Target, Nse1 (non-structural maintenance of chromosomes element 1) from Schizosaccharomyces pombe: MEKERQDGLSDKHKFILQYIMCRTAGVDNEQVRELVQEQYGETATVEDVINELNNSLHNFDFKIKRVQDQLDGRLTLHFQNLSGDPVSQMATPYPPVQIELMRKIIEWIMKCDDYQYSLTTLQIQKLSRKEMGLAPSVIESHLHTFERDGWLRQREGIWTFTNHALAELDAYLHNEYESNLYECNACREIVIAGYVCDCGYCLHVYCCKHLAHVNCINCNTPWANATVIGRW

Starting antibody Fv: VH: QVQLQQSGPRLVRPSQTLSLTCAISGDSVSYDSVAWSWIRQSPSRGLEWLGRTYYRSKWYDDYAVSVKSRITVNPDTSRNQFTLQLNSVTPEDTALYYCARDQGIAAAFLYYFDYWGQGTLVTVSS VL: QSALTQPASVSGSPGQSITISCTGTSSDVGGYNFVSWYQQHPDKAPKVLLYEVSNRPSGVSSRFSGSKSGNTASLTISGLQAEDQADYHCSSYTTSSTYVFGGGTKLTVL

A model of the two together, with the target as the first chain:
């Protein structure tokens, strides 16, 4: 009884679960692999432990999702709550104006006409002034809050979704922005950093490099000529 | 620990539908980090991948070109299993059939089969 | 014909190293790093030995190693043991989003 549960979790499984849960923006797969090997021995795999956790979490509308970075392929593990509205859940600690800003930023990112799936600080400031009447200093404060909390990332003032946000928003983006989505033809995940051929066949940056497709398999056009998705 | 248990008839007549079931324990057929494949083995063709089903926000399937017009792979979430249906079989469909867990659609590019069923020898003859 | 080509058989003595080749095309082995290897004992299902050319899943002996050059992948078994007597299959993901397998190699341990 104490050593093995018929349909429950061992103390070692609960330790791994707690480790992942405490790192809300995601945890590196290799760090979890090291913990799994320490707790269960060198023959244990992250995949098996995560599957066993997910079997138990299923009944509570939770899961652990493994997410691959679209640029470099780095794997992270993310604890997710599957119940309720994802945007309301990610924005639960925020005042109503910040919740509305988050919904607008999602919309503005998804409706970029030039495949950028990203916005500059200036673009966000201009759009929020136009559509919400917010001052630029207020926007800068809110963006840094969203960055701190792991929802948005930026490089040189160019803002986009984190891997954590993509995992949490997956259903919301499919439901609300289906016509604005690109999905990777290799792994079926949403693309915000990748390539799309004129024929519509689409790959993440990492998927394209790793599959080593010289030409698109759908239309035989070289990937070198494809439209770039995202700013990376 | 993941286990795959196969069931289904061992003899099928030509032109009929071959139907096999793979019951999953220790995992979920709807887990969005793996796929569920059917693979067959014969002395003349060796191992041959037939197709797969998997969940990514919705259900997807991929099928080998050689059987695409005749194959269906279906999940059954209520029974935690998946099935193979191969229509209009001929004696060339005689083979040892395996179900397998397929890592090839996970966010990691693993593209291999880590757990296999026990195998079901299906003979197609009159 | 567009299946991956493996030698039909290979043999070695205990303690030796042997190598099994798997030759494909630029649409599979040559174009990608998605080659995997499987060991199959008589009357048993295949068991994965390597994935992504050279990576070992947990629980697979370090005596099994893999490499690739051009359109040819290789499985090397060092320190050959009697238990290694089995069939060995290579597999690759393809540009058509399918899998292909080699014809298999029977390893005999003398």
């Amino acid at each position: 009884m104490e050593k093995e549960r018929q349909d429950g979790l061992s103390d070692k499984h609960k330790f791994i679960l707690q480790y992942i849960m405490c790192r809300t923006a995601g945890v590196d797969n290799e760090q979890v692999r090291e913990l799994v090997q320490e707790q269960y021995g060198e023959t244990a795999t992250v995949e098996d432990v995560i599957n066993e956790l997910n079997n138990s979490l299923h009944n509570f509308d939770f899961k652990i999702k493994r997410v691959q970075d679209q640029l470099d392929g780095r794997l992270t593990l993310h604890f997710q709550n599957l119940s309720g509205d994802p945007v309301s859940q990610m924005a639960t600690p925020y005042p109503p104006v910040q919740i509305e800003l988050m919904r607008k930023i999602i919309e503005w990112i998804m409706k970029c006409d030039d495949y950028q799936y990203s916005l500059t600080t200036l673009q966000i400031q201009k759009l929020s002034r136009k559509e919400m009447g917010l001052a630029p200093s207020v926007i800068e404060s809110h963006l840094h809050t969203f960055e701190r909390d792991g929802w948005l990332r930026q490089r040189e003032g160019i803002w986009t979704f984190t891997n954590h946000a993509l995992a949490e928003l997956d259903a919301y983006l499919h439901n609300e922005y289906e016509s604005n989505l690109y999905e990777c033809n290799a792994c079926r995940e949403i693309v915000i950093a990748g390539y799309v051929c004129d024929c519509g066949y689409c790959l993440h940056v990492y998927c394209c490099k790793h599959l080593a497709h010289v030409n698109c398999i759908n239309c035989n056009t070289p990937w070198a000529n494809a439209t770039v998705i995202g700013r990376w | 620990q993941v286990q795959l248990q196969q069931s289904g008839p061992r003899l099928v007549r030509p032109s009929q539908t071959l139907s096999l079931t793979c019951a999953i324990s220790g995992d979920s057929v709807s887990y969005d980090s793996v796929a569920w494949s059917w693979i067959r083995q014969s002395p003349s063709r060796g191992l041959e991948w037939l197709g797969r089903t998997y969940y990514r926000s919705k259900w997807y399937d991929d099928y080998a070109v050689s059987v695409k017009s005749r194959i269906t792979v279906n999940p059954d979430t209520s029974r935690n299993q998946f099935t193979l249906q191969l229509n209009s079989v001929t004696p060339e469909d005689t083979a040892l059939y395996y179900c397998a867990r397929d890592q090839g659609i996970a966010a990691a590019f693993l593209y291999y089969f880590d757990y296999w069923g026990q195998g079901t020898l299906v003979t197609v003859s009159s | 014909q567009s299946a991956l080509t493996q030698p039909a058989s290979v043999s070695g003595s205990p303690g030796q190293s042997i190598t099994i080749s798997c030759t494909g095309t630029s649409s599979d082995v040559g174009g990608y790093n998605f080659v995997s290897w499987y060991q199959q004992h008589p009357d048993k299902a295949p068991k994965v030995l390597l994935y992504e050319v050279s990576n070992r899943p947990s629980g697979v002996s370090s005596r099994f190693s893999g490499s690739k050059s051009g359109n040819t992948a290789s499985l090397t078994i060092s320190g050959l043991q009697a238990e290694d007597q089995a069939d060995y299959h290579c597999s690759s993901y393809t540009t058509s989003s399918t899998y292909v397998f080699g014809g298999g190699t029977k390893l005999t341990v003398l």

The site on Nse1 spans helices, strands and loops, with charged, polar and hydrophobic residues side by side. Numbering runs sequentially along each chain. Antibody residues are marked heavy-chain or light-chain, and all others belong to the target. Every structure and outcome here is computed, and none is measured in a laboratory. Each variant is made from the incumbent, the best design so far, and compared with it.

The starting design has no reliable binding pose, so its contacts are unknown. Are heavy-chain R56W and light-chain Y32D expected to enhance or reduce affinity?

Result: They are expected to do neither. The variant fares as poorly as the start and still cannot be placed on the target. The start remains the incumbent.

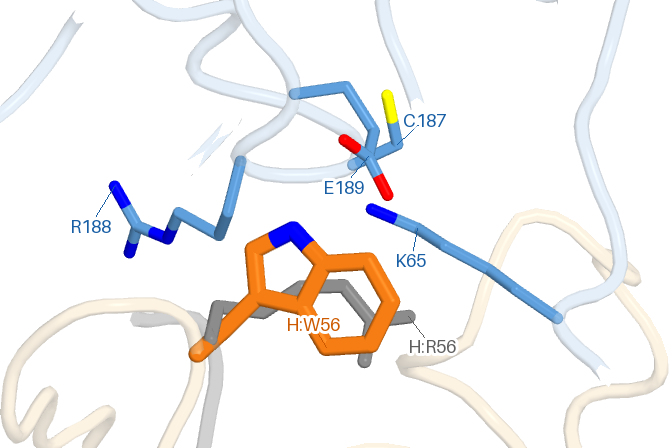
Heavy-chain R56W, with the old side chain in gray, the new one in orange, and target K65, C187, R188 and E189 in blue. Dashes in these pictures mark polar contacts in a single prediction; some don't hold up in repeat predictions, and the text doesn't count them.

Heavy-chain Y31 in CDR-H1 and light-chain S97 in CDR-L3 likewise have no known partners. Are heavy-chain Y31D and light-chain S97D deleterious to binding?

Result: No, the pair is predicted to be advantageous, and this variant becomes the incumbent. A pose emerges in which heavy-chain D31 grazes target N51 and K63, and light-chain D97 brushes Y201 and I217. Negative charge near K63 may help, but such faint contacts explain little, and neither mutation is tested alone.

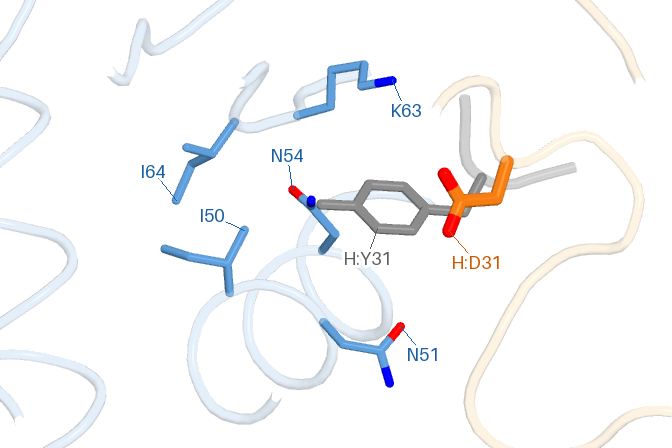
Heavy-chain Y31D, with target N51, N54 and K63.

Heavy-chain S57 in CDR-H2 hydrogen-bonds to target D170 and H174, heavy-chain A106 in CDR-H3 has no lasting contact, and light-chain D97 skims Y201 and I217. What would you expect heavy-chain S57R and A106D, with light-chain D97S, to do to binding strength?

Result: Probably nothing, according to the prediction, so the incumbent stays. Heavy-chain R57 forms salt bridges with D170 and E189, while the other new residues find no partner. The gain may be offset by the like charge of nearby K65 and by lost contacts: heavy-chain R56 with E189, heavy-chain Y60 with E183, and heavy-chain F109 with Y206.

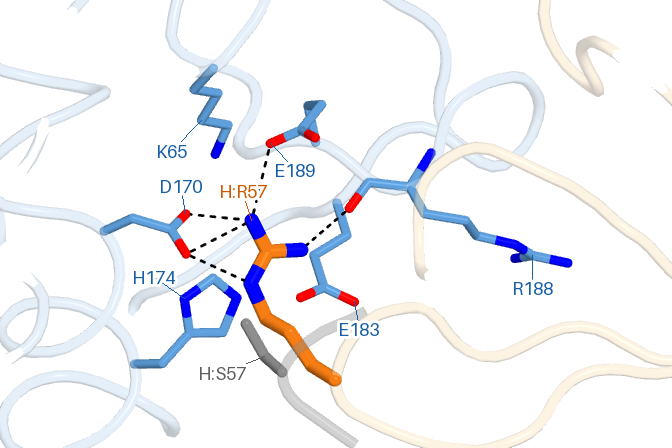
Heavy-chain S57R, with target K65, D170, H174 and E189.

In CDR-H2, heavy-chain Y54 hydrogen-bonds to target R188, and heavy-chain R56 pairs with E189; both lie against R188. Heavy-chain Y115 grazes D48, and light-chain S58 rests on T45. Are heavy-chain Y54R, R56L and Y115R, with light-chain S58N, tolerated without loss of affinity?

Result: No, predicted affinity falls sharply, and the variant is dropped. No reliable pose remains. Placing an arginine beside R188 while removing the salt bridge to E189 could be responsible, though the four mutations cannot be separated.

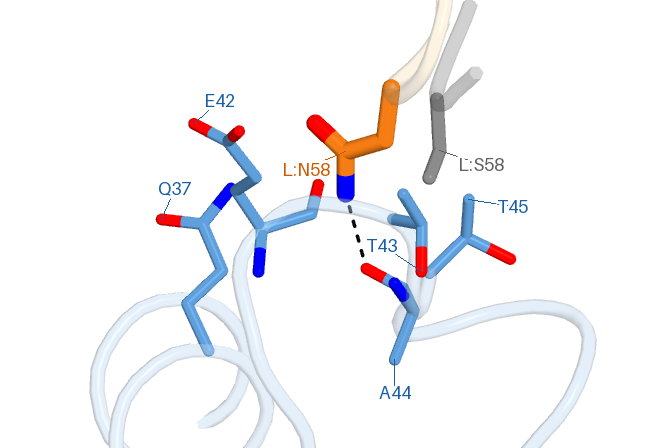
Light-chain S58N, with target Q37, E42 and T45.

Heavy-chain Y54 holds target R188, light-chain S58 meets T45, and heavy-chain A107 in CDR-H3 just reaches R66, Q68 and L75. Are heavy-chain Y54A and A107N, with light-chain S58I, expected to enhance or reduce affinity?

Result: They are expected to do neither, and none is kept. Heavy-chain A54 lets go of R188, and heavy-chain R56 loses its salt bridge. In apparent compensation, heavy-chain N107 hydrogen-bonds to the R66 backbone, light-chain I58 engages D48, and salt bridges form elsewhere with K65 and E183. The tyrosine therefore seems dispensable in this combination.

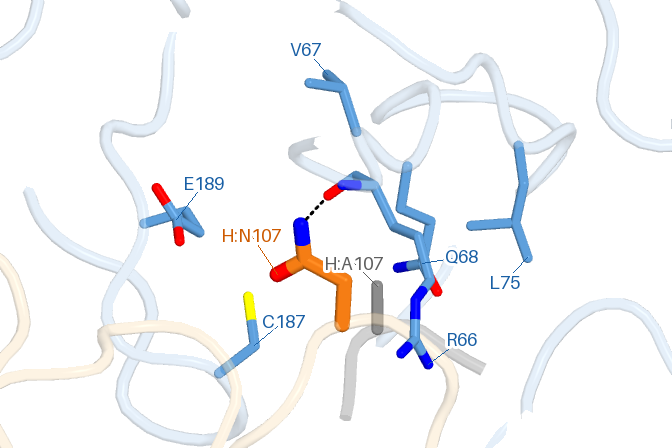
Heavy-chain A107N, with target R66, Q68 and L75.

In CDR-H1, heavy-chain S28 lightly touches target H58. Heavy-chain V34 and A106 have no stable contacts, and light-chain D97 brushes Y201 and I217. Are heavy-chain S28R, V34Y and A106T, with light-chain D97S, deleterious to binding?

Result: No, they are computed to be advantageous, and all are carried forward. Heavy-chain R28 lies against H58, and heavy-chain Y34 just reaches E47 and R66, while heavy-chain T106 and light-chain S97 stay unengaged. Heavy-chain A107 settles onto Q68, although heavy-chain R56 loses its bridge to E189. Longer CDR-H1 side chains plausibly fill space that the short ones leave open.

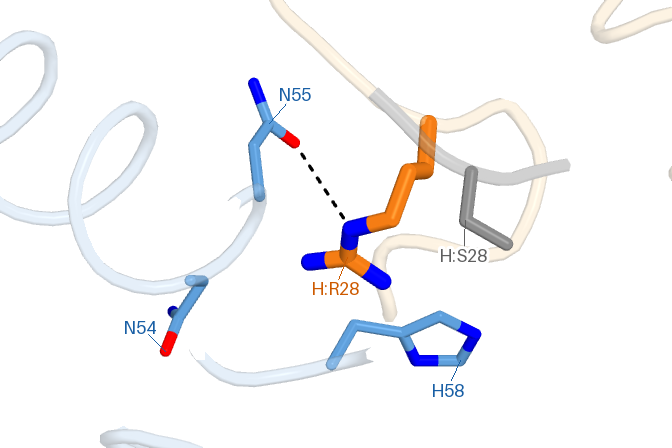
Heavy-chain S28R, with target N54, N55 and H58.

Light-chain F34 in CDR-L1 sits against the helical target residues H210 and L211, whereas light-chain Y93 and heavy-chain T106 lack regular partners. What would you expect heavy-chain T106A, with light-chain F34Y and Y93W, to do to binding?

Result: Probably weaken it, as modelled, so the incumbent stands. Light-chain Y34 keeps H210 but loses L211, which light-chain W93 only grazes, and heavy-chain A106 adds no contact. Poorer coverage of the leucine may outweigh gains elsewhere, including a restored bridge from heavy-chain R56 to E189.

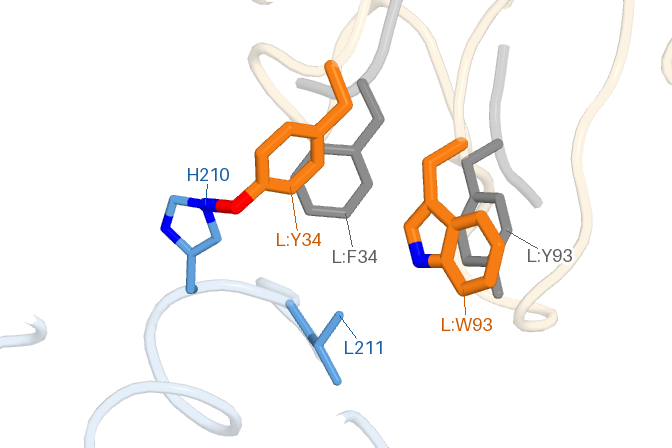
Light-chain F34Y and Y93W, with target H210 and L211.

Heavy-chain S57 now hydrogen-bonds to target D170 and leans on H174, while heavy-chain T106 remains free. Are heavy-chain S57R and T106A tolerated without loss of affinity?

Result: Yes, with predicted affinity about unchanged, and the incumbent stays. Heavy-chain R57 bridges to D170, E183 and E189, but its closeness to K65 may cancel some of the benefit. Heavy-chain A106 again has no partner, and its tolerance here hints that the previous loss comes from the light-chain mutations.

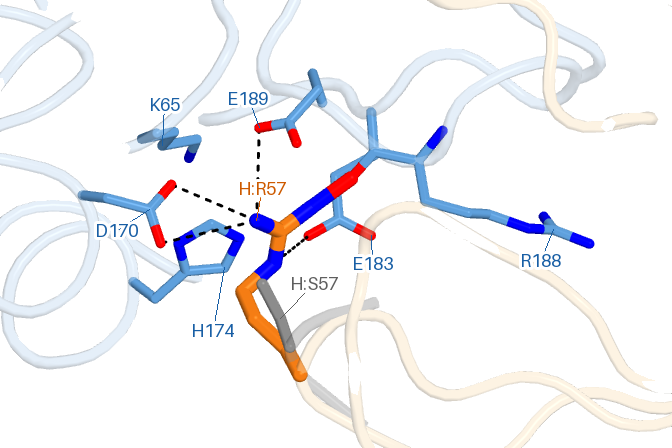
Heavy-chain S57R, with target K65, D170, E183 and E189.

Starting from those same contacts, are heavy-chain S57R and T106D expected to enhance or reduce affinity?

Result: They are expected to do neither, and are set aside. Heavy-chain R57 pairs with target D170 and hydrogen-bonds to H174, heavy-chain D106 pairs with R66, and heavy-chain R56 regains E189. These contacts do not explain the flat outcome, although salt bridges often barely repay the cost of stripping water from their charges.

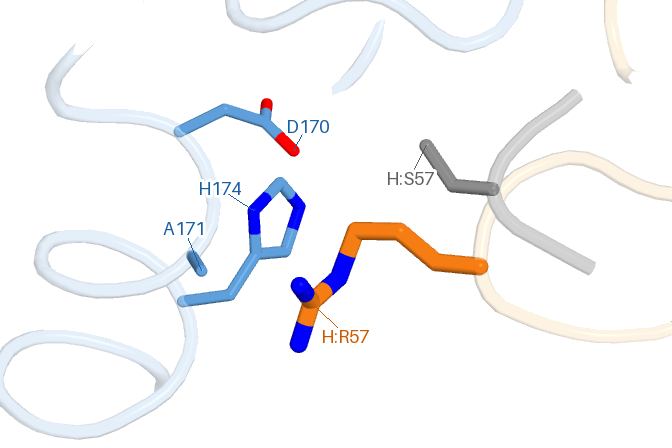
Heavy-chain S57R, with target D170, A171 and H174.

Light-chain S36 in CDR-L1 makes no persistent contact with the target. Is light-chain S36N deleterious to binding?

Result: No, it is predicted to be neutral, and it is not kept. The asparagine also stays clear of the target. Elsewhere, heavy-chain hydrogen bonds appear with H58, N51 and R66 while some packing against Q68 and L211 disappears, perhaps an even trade.

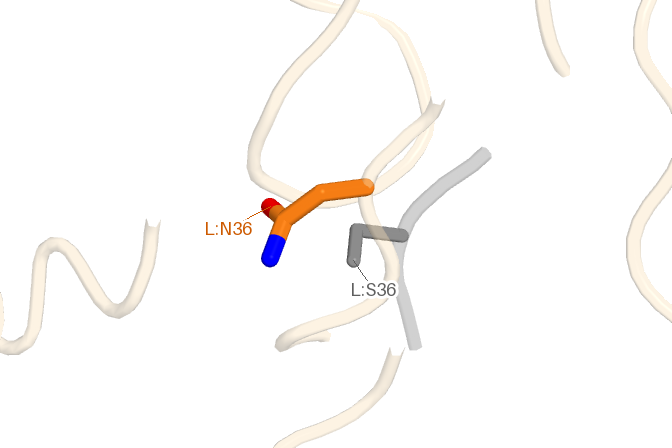
Light-chain S36N, with no target residue near enough to draw.

Heavy-chain R28 lies against target H58. What would you expect heavy-chain R28N to do to binding strength, if anything?

Result: The prediction is weaker binding, so the arginine stays. Heavy-chain N28 hydrogen-bonds to H58, but the pose shifts. Contacts form with K63, R66 and R188, while heavy-chain S57 loses its bond to D170, heavy-chain F109 leaves C207, and light-chain F34 leaves H210. This single mutation suggests that a large side chain against H58 holds the pose better than a short polar one.

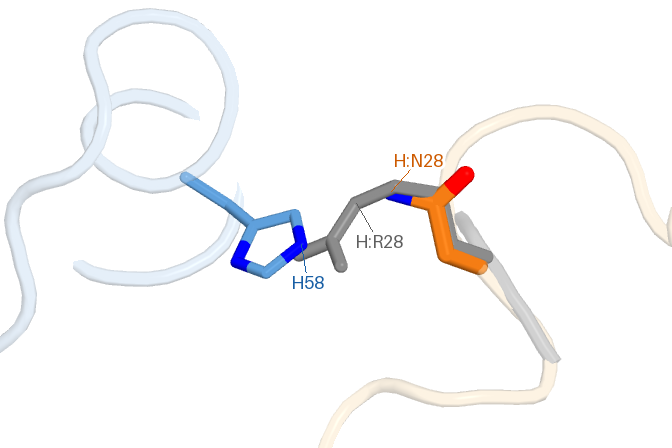
Heavy-chain R28N beside target H58, with the old binder laid onto the new pose.

Heavy-chain S57 contacts target D170 and H174, and heavy-chain A107 rests on the strand residue Q68. Are heavy-chain S57R and A107P tolerated without loss of affinity?

Result: Yes, and predicted affinity even improves, giving a new incumbent. Heavy-chain R57 bridges to D170, E183 and E189 and hydrogen-bonds to H174 and the R188 backbone, though still near K65. Heavy-chain P107 presses against both R66 and Q68 and may stiffen CDR-H3. Since the arginine brings no net gain in earlier combinations, the proline or the pairing probably matters, but the proline is not tested alone.

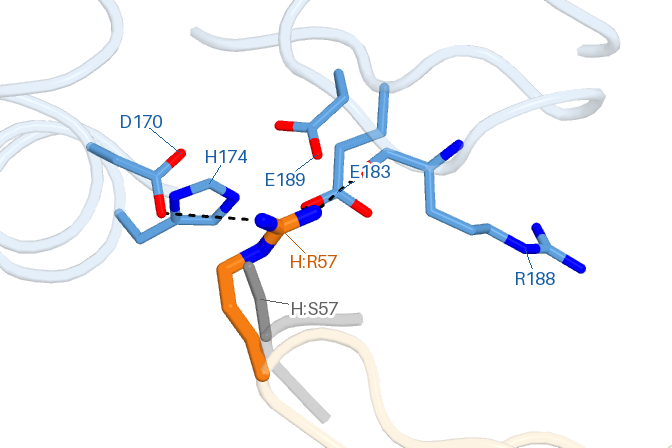
Heavy-chain S57R, with target D170, H174, E183, R188 and E189.

Heavy-chain S33 in CDR-H1, heavy-chain Q103 in CDR-H3 and light-chain R56 in CDR-L2 all lack lasting target contacts. Are heavy-chain S33Y and Q103R, with light-chain R56K, expected to enhance or reduce affinity?

Result: They are expected to enhance it, and all join the incumbent. Heavy-chain Y33 covers E47 and R66, and heavy-chain R103 forms a salt bridge with E47, while light-chain K56 stays uninvolved. Hydrogen bonds also appear from heavy-chain Y34 to E47 and from heavy-chain R28 to N55. Surrounding E47 with packing, a hydrogen bond and an opposite charge likely accounts for the gain.

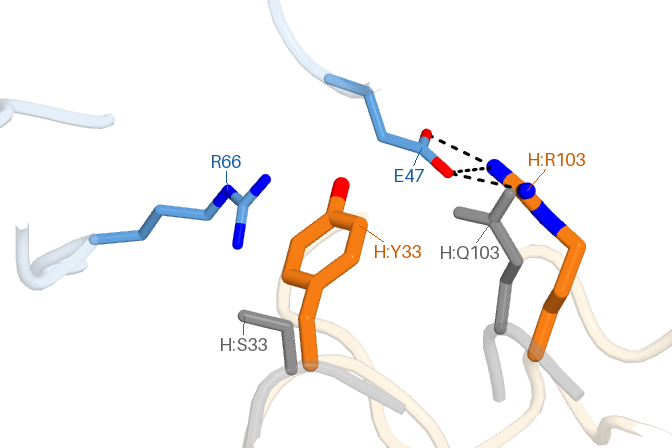
Heavy-chain S33Y and Q103R, with target E47 and R66.

Heavy-chain R28 engages target N55 and H58, while heavy-chain R57 bridges to D170 and E183 and bonds to H174 and the R188 backbone. Are heavy-chain R28Y and R57T deleterious to binding?

Result: No, they are computed to be neutral, and the incumbent is retained. Heavy-chain Y28 lies across N55 and H58, consistent with bulk mattering more than charge there. Heavy-chain T57 hydrogen-bonds to D170 and keeps touching H174. New salt bridges from heavy-chain D32 to K65 and heavy-chain D62 to R188 may replace those lost.

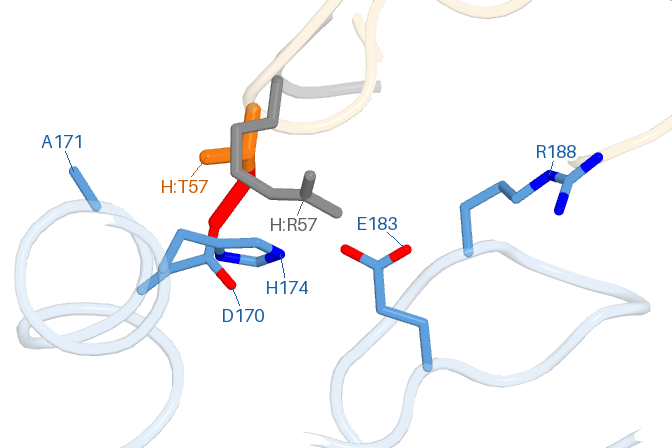
Heavy-chain R57T, with target D170, H174, E183 and R188.

The best design overall carries heavy-chain S28R, Y31D, S33Y, V34Y, S57R, Q103R, A106T and A107P, plus light-chain R56K. It has a confidently modelled interface and is predicted to bind far better than the start.

Final sequence: VH: QVQLQQSGPRLVRPSQTLSLTCAISGDRVSDDYYAWSWIRQSPSRGLEWLGRTYYRRKWYDDYAVSVKSRITVNPDTSRNQFTLQLNSVTPEDTALYYCARDRGITPAFLYYFDYWGQGTLVTVSS VL: QSALTQPASVSGSPGQSITISCTGTSSDVGGYNFVSWYQQHPDKAPKVLLYEVSNKPSGVSSRFSGSKSGNTASLTISGLQAEDQADYHCSSYTTSSTYVFGGGTKLTVL

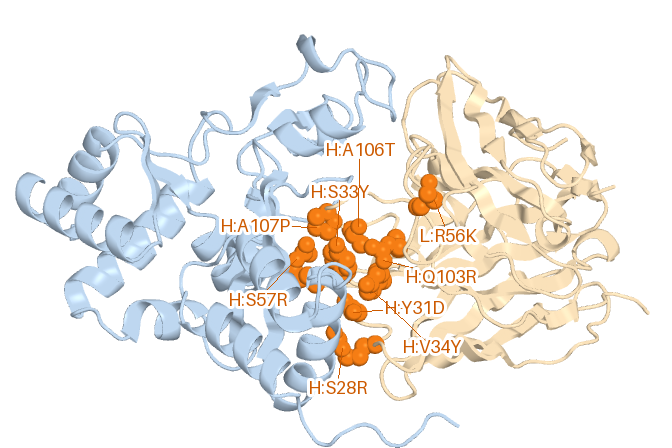
The final complex, with the target in pale blue, the binder in pale orange, and side chains that differ from the start as orange spheres.

What does this target want from a binder? The predictions favor a large side chain, arginine or tyrosine, at heavy-chain 28 against target H58. They favor heavy-chain Y33, Y34 and R103 gathered around E47, with acidic heavy-chain D32 facing K63. They also favor heavy-chain P107 against Q68 and L75, together with a hydrogen-bond donor at heavy-chain 57 for D170, where threonine can stand in for arginine in the combination tried. Aromatic residues supply much of the rest: heavy-chain Y54 and Y60 at R188, heavy-chain F109 at Y206, C207 and H210, and light-chain Y32 and F34 around L211.

The predictions disfavor shortening heavy-chain 28 to asparagine, the combination that enlarges light-chain F34 and Y93, and above all the set containing heavy-chain Y54R and R56L. Extra salt bridges often leave predicted binding unchanged. Once a pose exists, the favored variants are those that add close packing while preserving the aromatic contacts already in place.